# Designing a minibinder for competence protein ComA

The target is competence protein ComA from Gammaproteobacteria, possibly a single domain of it.

Target sequence: MTLTPEMINQRDTNNLPGLMGMKVLELVPKHAKLSLEVRPDLLAINGFLHGGTVVSLADTAAGYGCMATLPESAEAFTTIELKCNMMGTAREGTVSCVATCLHAGRTTQVWESVVTNDTTDKVIAKFTCTQMVLYPR

Starting binder sequence: GKKLSPEELQEMIEELFPLMMEVLKEYSPQLYEKLKKYSASDIDVKEVIEKNEDYNDPYVLLEIIAKKFGIHSDAKILALAYMIQNKLNQ

This is the structural model for those sequences.
């Protein structure tokens, strides 16, 4: 049997990233790229992609980036602060998110996620967060 | 899903273990150095089948392999899976 990327990528279907249909396109230390298809059930009542969906995508991208960037002795992380500035919208197509590590220390990491409307090539959100790195007791 | 035969499971382990090691060599060189002496043949297929139910799932199999060699963090295992996926897309 030959492994395929799709066989691995189905892991998160029982969690919020899977529920929303997020796809991991790139993941390496200090960098993550995800995409999300804009579906009717992800829109707010005004017909634009829900702000909570945008925040969820940005947070997930930063979190996966953080997981790939954990120090060897660390086991996990938790988000202690986040902020998102909404600067645009999407109605259809896909949105993509690039998360970039701004700081990776032993006890904290700081990440920036930038969400782009893939149809218009316009940035629709800028997100930052602070992760607390967790170690075994 | 249909359970893999021992031979099919061995083949999947022989594909997955080198990919894990390639990712570790690039991104976790200290761990790579500790593990480079091992090979896919050091994983006991009978033991995997006896002690696990979902070994047909490549993510579960990666988790079994990673934990055998001391990688116990769920976050690191998930990240490892996606880094392997990234390599397979190239």
């Amino acid at each position: 049997m030959t492994l395929t990327p799709e066989m691995i990528n189905q892991r998160d279907t029982n969690n919020l990233p899977g529920l929303m249909g997020m796809k991991v396109l790139e993941l390496v230390p200090k960098h993550a790229k995800l995409s999300l298809e804009v579906r009717p059930d992800l829109l707010a009542i005004n017909g634009f992609l829900h702000g909570g969906t945008v925040v969820s995508l940005a947070d997930t991208a930063a979190g996966y980036g953080c997981m790939a960037t954990l120090p060897e002795s660390a086991e996990a992380f938790t988000t202690i602060e986040l902020k998102c500035n909404m600067m645009g919208t999407a109605r259809e197509g896909t949105v993509s998110c690039v998360a970039t590590c701004l700081h990776a220390g032993r006890t904290t990491q700081v990440w920036e996620s930038v969400v782009t409307n893939d149809t218009t090539d316009k940035v629709i959100a800028k997100f930052t967060c602070t992760q607390m790195v967790l170690y075994p007791r | 899903g249909k359970k893999l035969s021992p031979e099919e499971l061995q083949e999947m382990i022989e594909e997955l273990f080198p990919l894990m090691m390639e990712v570790l060599k690039e991104y976790s060189p200290q761990l790579y150095e500790k593990l480079k002496k091992y090979s896919a043949s050091d994983i006991d297929v009978k033991e995997v089948i006896e002690k696990n139910e979902d070994y047909n799932d490549p993510y579960v199999l990666l988790e079994i392999i990673a934990k055998k060699f001391g990688i116990h963090s769920d976050a690191k295992i998930l990240a490892l899976a996606y880094m392997i996926q990234n390599k397979l897309n190239q």

All structures and binding effects here are computed predictions, and however plausible they look, none has been measured.

## The binder's fifth helix and its neighbors

Should M12R/L78A be avoided? Met12, in the binder's first helix, rests on the target's Met1 and Leu3, while Leu78, in the fifth, lies against the target's Tyr64 and Met67. Yes, predicted binding drops sharply, and the candidate has no reliable placement. Adding charge to one nonpolar patch and hollowing out another could each do harm.

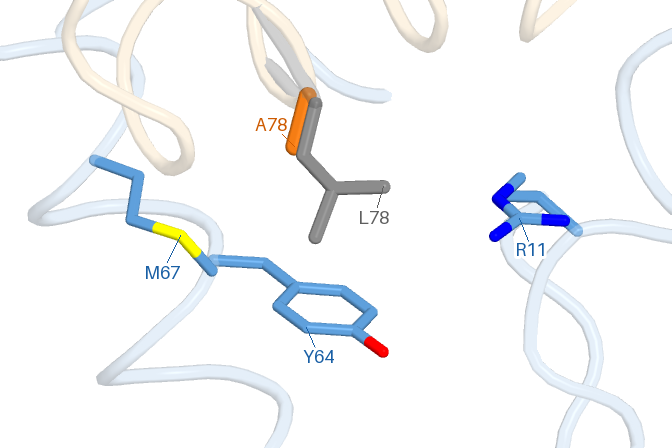
L78A near the target's Arg11, Tyr64 and Met67, overlaid on the earlier pose, with the old side chain gray, the new one orange and target residues blue. In every panel, a dashed line is a polar contact in that particular model; the text goes by what most predictions agree on, which may be fewer bonds.

If we swap in A79S, where the fifth helix meets the target's Met67 and Ala68, does the binder hold on any differently? Yes, its predicted hold weakens. Serine keeps both contacts, so the likely cost is a hydroxyl group pressed against a nonpolar surface without a hydrogen-bond partner.

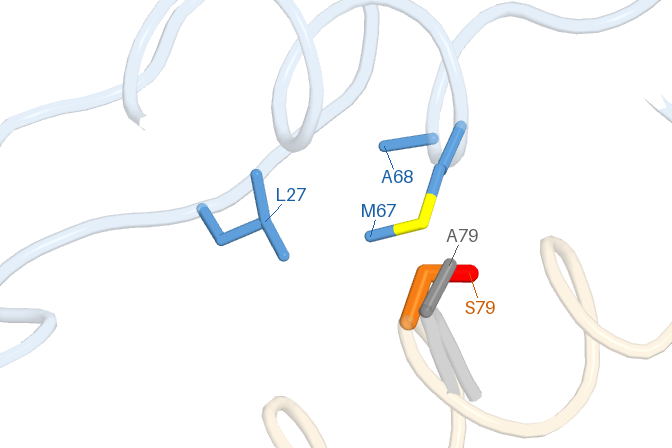
A79S with the target's Leu27, Met67 and Ala68.

Is Y59G/N86R a stronger binder than the working design, or a weaker one? Tyr59, in the fourth helix, leans on the target's Arg11, and Asn86, in the fifth, only grazes the target's strand from Leu25 to Val28. The prediction is much weaker. Neither replacement makes substantial contact, the pose shifts, and the binder's Met12 and Glu15 lose the target's Leu3. Glycine may also loosen its helix, though the two changes cannot be separated here.

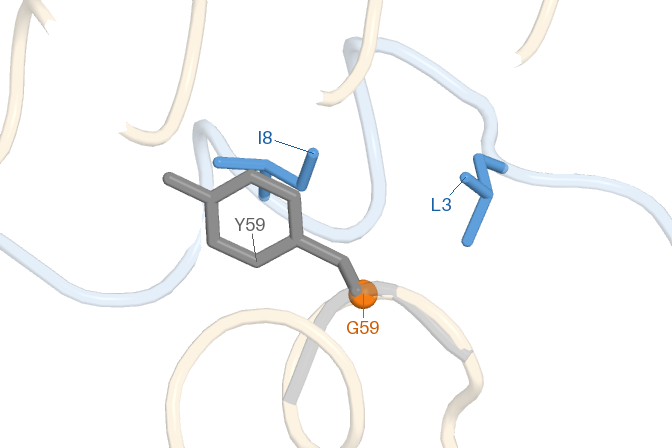
Y59G near the target's Leu3 and Ile8, with the old binder overlaid on the new pose.

What, is the predicted effect of Y82K? The binder's Tyr82 touches the target's Asn9, Val24, Leu27 and Tyr64 and hydrogen-bonds to its Asp12. Negative. Lysine forms a salt bridge with Asp12 and a hydrogen bond to Asn9, but lets go of Leu27. Pairing charges apparently cannot replace the broad surface of an aromatic ring.

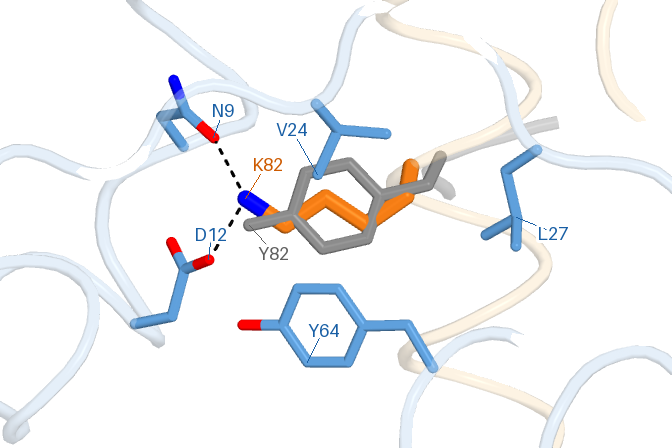
Y82K among the target's Asn9, Asp12, Val24, Leu27 and Tyr64.

Should we avoid Y82V/N86R, which replaces that same well-connected tyrosine and the asparagine skimming the target's strand? Yes, computed binding falls steeply. Valine keeps the target's Val24 and Leu27 but loses Asn9, Asp12 and Tyr64, probably because it is too short. Arg86 settles against the target's Glu26 and Leu27, yet may contribute to the loss too.

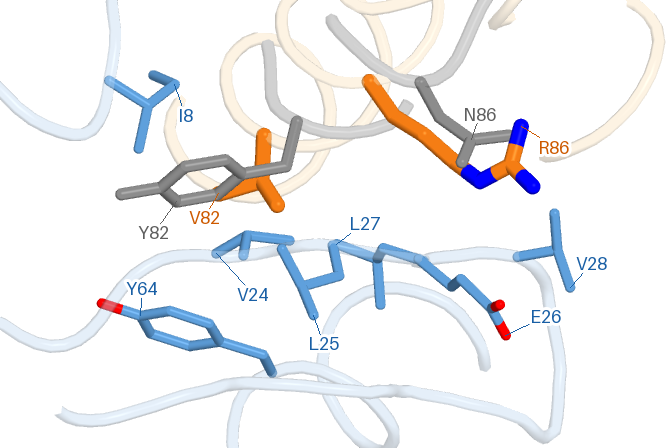
Y82V/N86R with the target's Ile8, Val24 to Val28 and Tyr64.

## Around the target's N-terminus and its Leu27 to Pro29 stretch

Does L16F/Y59K alter the binder's grip? Leu16, in the first helix, sits against the target's Leu3, and Tyr59 against the target's Arg11. Yes, the modelled grip is far poorer, with no dependable pose. Phenylalanine may crowd its site, and lysine may be repelled by the target's arginine.

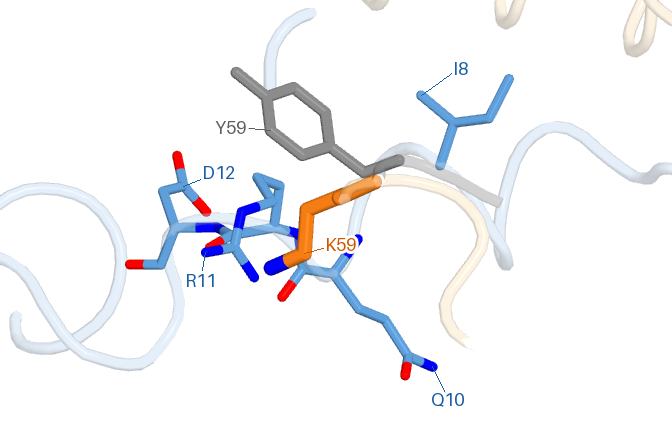
Y59K overlaid on the earlier pose, near the target's Ile8, Gln10, Arg11 and Asp12.

Which describes M83A, stronger or weaker? Met83, in the binder's fifth helix, covers the target's Leu27 and Val28. Much weaker, by prediction, and no convincing complex emerges. Since this change comes alone, the loss belongs to position 83, where alanine presumably leaves a gap beside nonpolar side chains.

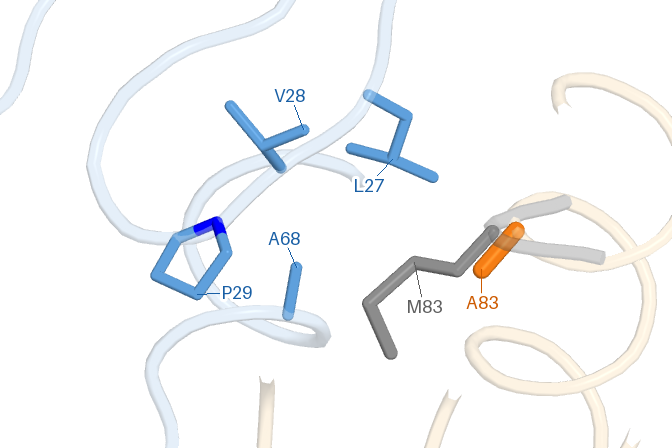
M83A near the target's Leu27, Val28, Pro29 and Ala68.

What does E11M do to predicted binding? Glu11, in the binder's first helix, hydrogen-bonds to the backbone of the target's Met1. Neutral. Methionine merely brushes Met1, and the binder's Tyr82 also loses its bond to the target's Asp12. Neither hydrogen bond seems essential, and the working design keeps Glu11.

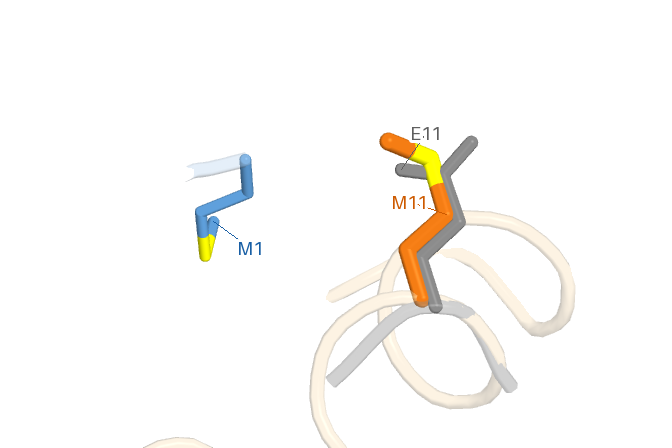
E11M beside the target's Met1.

Should L31K/M83I be avoided? Leu31, in the second helix, hardly reaches the target's Glu72, while Met83 spans the target's Leu27 and Val28. Yes, binding is expected to drop. Lysine stays just as marginal, and isoleucine keeps Leu27 but misses Val28. The shorter, branched side chain may fit less well, although Lys31 could share the blame.

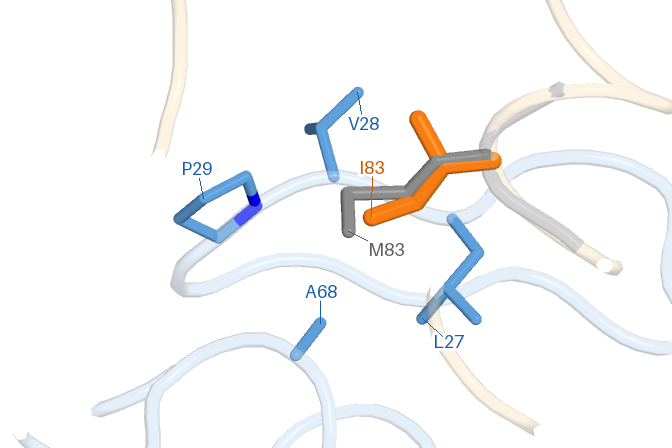
M83I near the target's Leu27, Val28, Pro29 and Ala68.

If we swap in D57I, at a binder loop position with no lasting target contact, does the hold change? Not really, it is predicted to be about the same. Isoleucine only skims the target's Gln10, and the binder's Ile84 loses the target's Ile8. A greasy side chain probably gains little with so little to lie against. Asp57 stays.

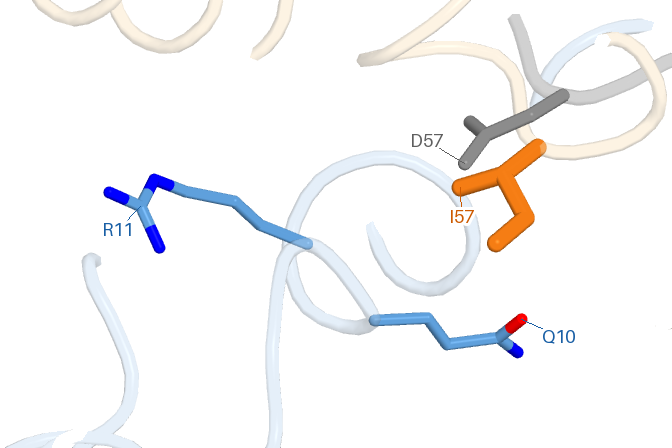
D57I near the target's Gln10 and Arg11.

Is Y27F/A81K the stronger binder or the weaker? The binder's Tyr27, in the first helix, lies on the target's Val28 and Pro29, and Ala81, in the fifth, is just within reach of the target's Ile8. Far weaker in the prediction, with no trustworthy pose. Phenylalanine preserves the ring, which makes a long, charged lysine in alanine's small space the likelier culprit, but neither change is tested alone.

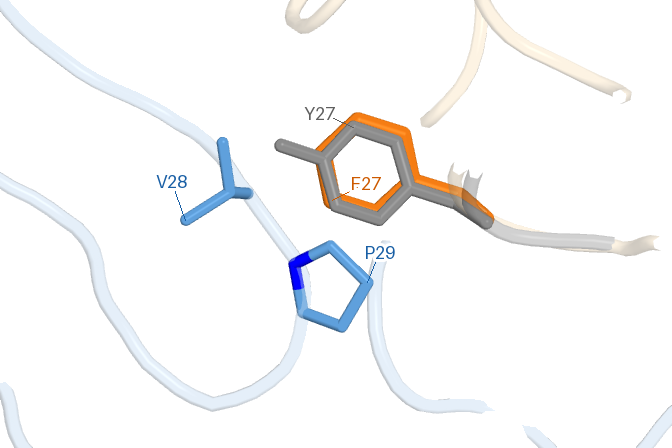
Y27F overlaid on the earlier pose, beside the target's Val28 and Pro29.

What verdict sums up the predicted effect of P58I/Y82Q? Pro58, in the fourth helix, touches the target's Leu3 and Met7, and Tyr82 bridges the target's Asp12 and the patch around Val24. Negative, and heavily so, as the candidate finds no settled position. Glutamine lacks the ring's surface, and replacing proline may disturb the local backbone.

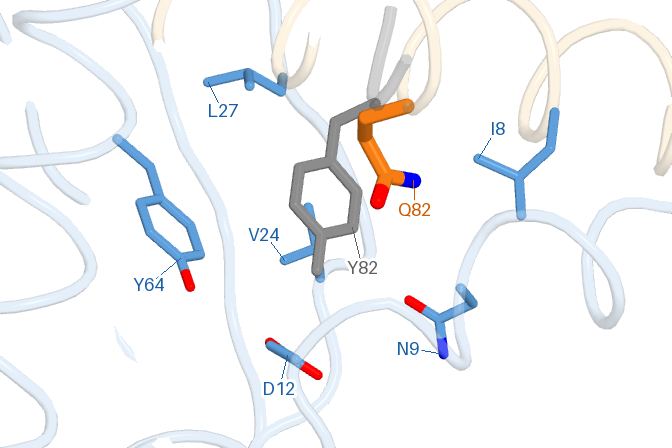
Y82Q overlaid on the earlier pose, among the target's Ile8, Asn9, Asp12, Val24, Leu27 and Tyr64.

Should we steer clear of L16I/M83R? Leu16 contacts the target's Leu3, and Met83 the target's Leu27 and Val28. Yes, predicted binding falls a long way, and the placement becomes uncertain. Arginine brings charge to a nonpolar site already shown to be sensitive, though isoleucine may also fit poorly at position 16.

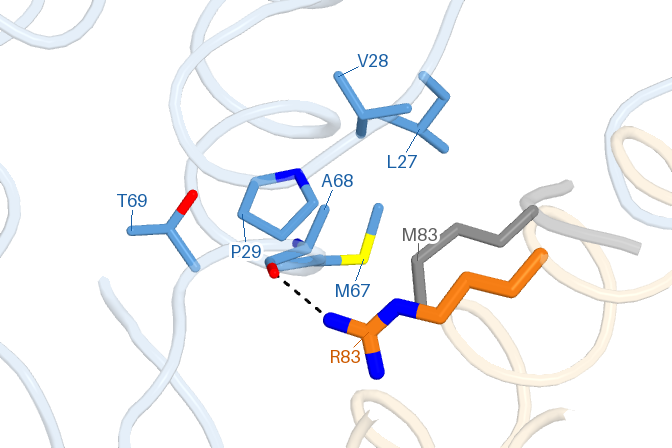
M83R near the target's Leu27 to Pro29 and Met67 to Thr69.

## The fifth helix along the target's strand and Pro5

If we swap in E15Q/N86M, does the binder hold on differently? Glu15, in the first helix, touches the target's Thr2 and Leu3 and bonds to Leu3's backbone, while Asn86 hovers by the target's strand. Yes, it is predicted to hold on better, and this becomes the working design. Glutamine adds a hydrogen bond to the backbone of the target's Met1, plausibly because its amide can donate as well as accept. Methionine lies against the target's Glu26 and Leu27. Either change, or both, may explain the gain.

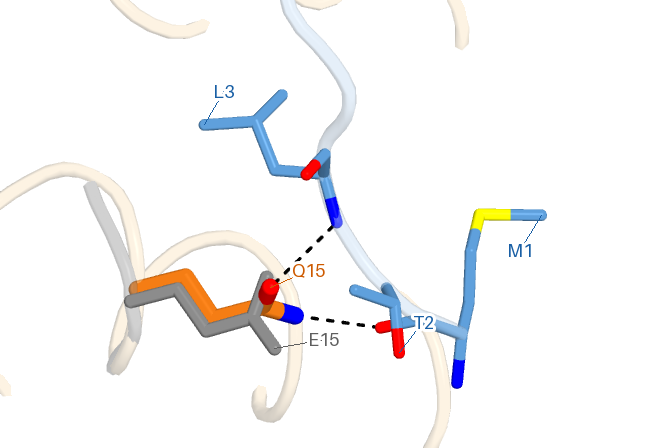
E15Q with the target's Met1, Thr2 and Leu3.

Is M86R stronger or weaker than this working design, whose Met86 rests on the target's Glu26 and Leu27? Much weaker, as modelled. Arginine makes no persistent contact, despite the nearby glutamate. The site seems to prefer an uncharged side chain, which suggests that Arg86 may have hurt the earlier pairs as well.

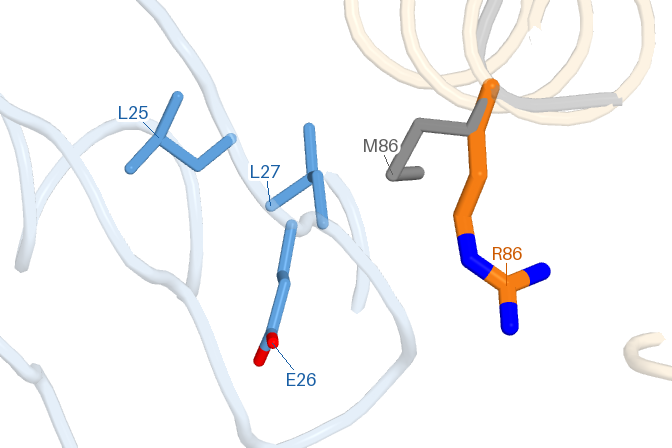
M86R beside the target's Leu25, Glu26 and Leu27.

What is the predicted effect of Y82R/L88I? Tyr82 now bonds to the target's Asp12 and touches Val24, Leu27 and Tyr64, while Leu88, farther along the fifth helix, meets the target's Leu3 and Pro5. Negative. Arginine bonds to the backbone of the target's Ile8 but gives up Asp12 and Tyr64. Isoleucine keeps its neighbors and adds the target's Thr4, so the missing ring is the more likely cause.

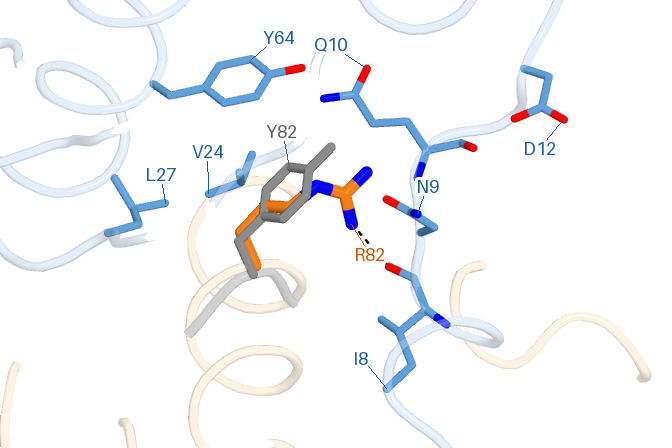
Y82R with the target's Ile8, Asn9, Gln10, Asp12, Val24, Leu27 and Tyr64.

Should Q85Y be avoided? Gln85, in the fifth helix, touches the target's Pro5 and hydrogen-bonds to its backbone. Yes, computed binding declines. Tyrosine rests on the target's Pro5 and Asn9 but forms no such bond, suggesting that a well-placed amide is worth more here than extra bulk.

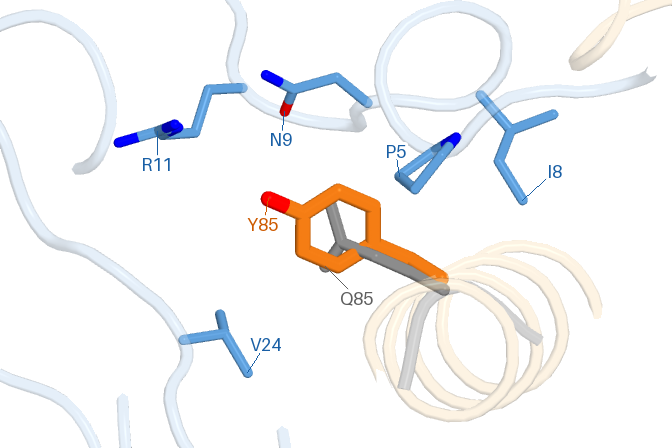
Q85Y near the target's Pro5, Ile8, Asn9, Arg11 and Val24.

Does swapping in N89M, where the tip of the fifth helix touches the target's Pro5, change the hold? Yes, the predicted hold improves, and Met89 joins the working design. Methionine meets the same proline, and the binder's Leu78 picks up the target's Gln10. A nonpolar side chain probably suits the proline ring better than an amide does.

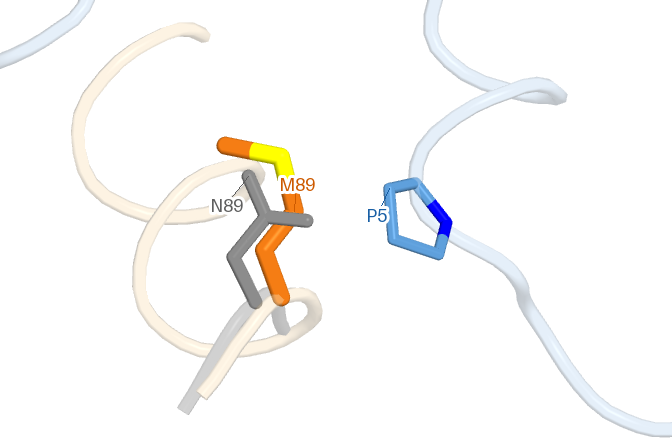
N89M beside the target's Pro5.

Which better describes K76L/M86V, stronger or weaker? Lys76, in the fifth helix, lies on the target's Leu70 and bonds to the backbone of Pro71, Glu72 and Ala74, while Met86 now covers the target's Val24 to Leu27. Weaker, according to the prediction. Leucine cannot make those bonds, and valine falls short of Leu27. The binder's Tyr27 also moves from the target's Val28 and Pro29 toward Ala68, Leu70 and Glu72. Either change could be responsible.

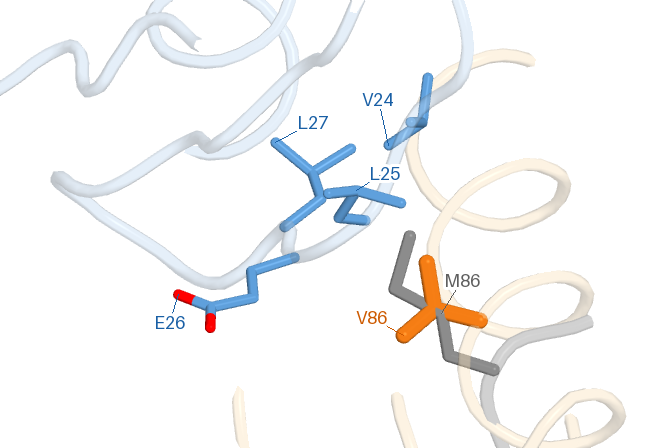
M86V along the target's Val24, Leu25, Glu26 and Leu27.

## What ComA asks of a binder

The best design carries E15Q/N86M/N89M. It is predicted to bind far better than the starting design, and its interface is modelled with confidence.

Final binder sequence: GKKLSPEELQEMIEQLFPLMMEVLKEYSPQLYEKLKKYSASDIDVKEVIEKNEDYNDPYVLLEIIAKKFGIHSDAKILALAYMIQMKLMQ

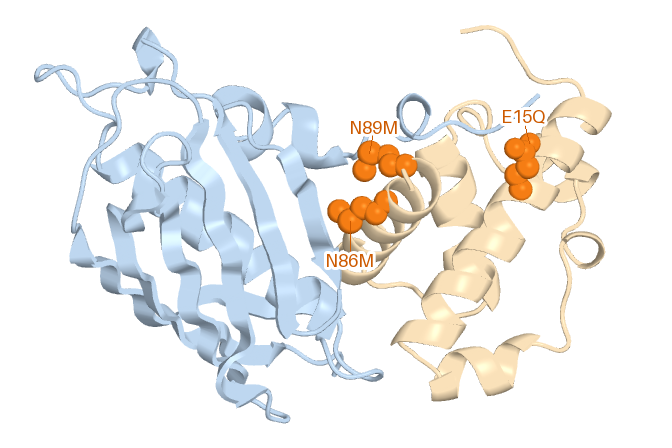
The whole final complex, with the target pale blue, the binder pale orange and the side chains that differ from the start as orange spheres.

The predictions favor an interface built on the binder's fifth helix. They prefer tyrosine at 82, spanning the target's Asp12, Val24, Leu27 and Tyr64, and small, nonpolar alanine at 79, against the target's Met67 and Ala68. Methionine is favored at 86 along the target's strand and at 89 on its Pro5. It is also the best residue tried at 83, although the final model shows no firm target contact there to explain this.

The favored polar residues mostly bond to the target's backbone: the binder's Gln15 at the N-terminus, Gln85 at Pro5 and Ile8, and Lys76 at the loop from Pro71 to Ala74. The binder's Met12, Leu16 and Pro58 surround the target's Leu3, while its Tyr27, Tyr59 and Leu78 add further packing. Of these residues, only Gln85 is tested alone, so the case for the others is less certain. Binder positions 11 and 57 tolerate the nonpolar replacements tried, without benefit.

The predictions argue against serine at 79, alanine at 83, tyrosine at 85, arginine at 86 and giving up the ring at 82, even in exchange for a salt bridge.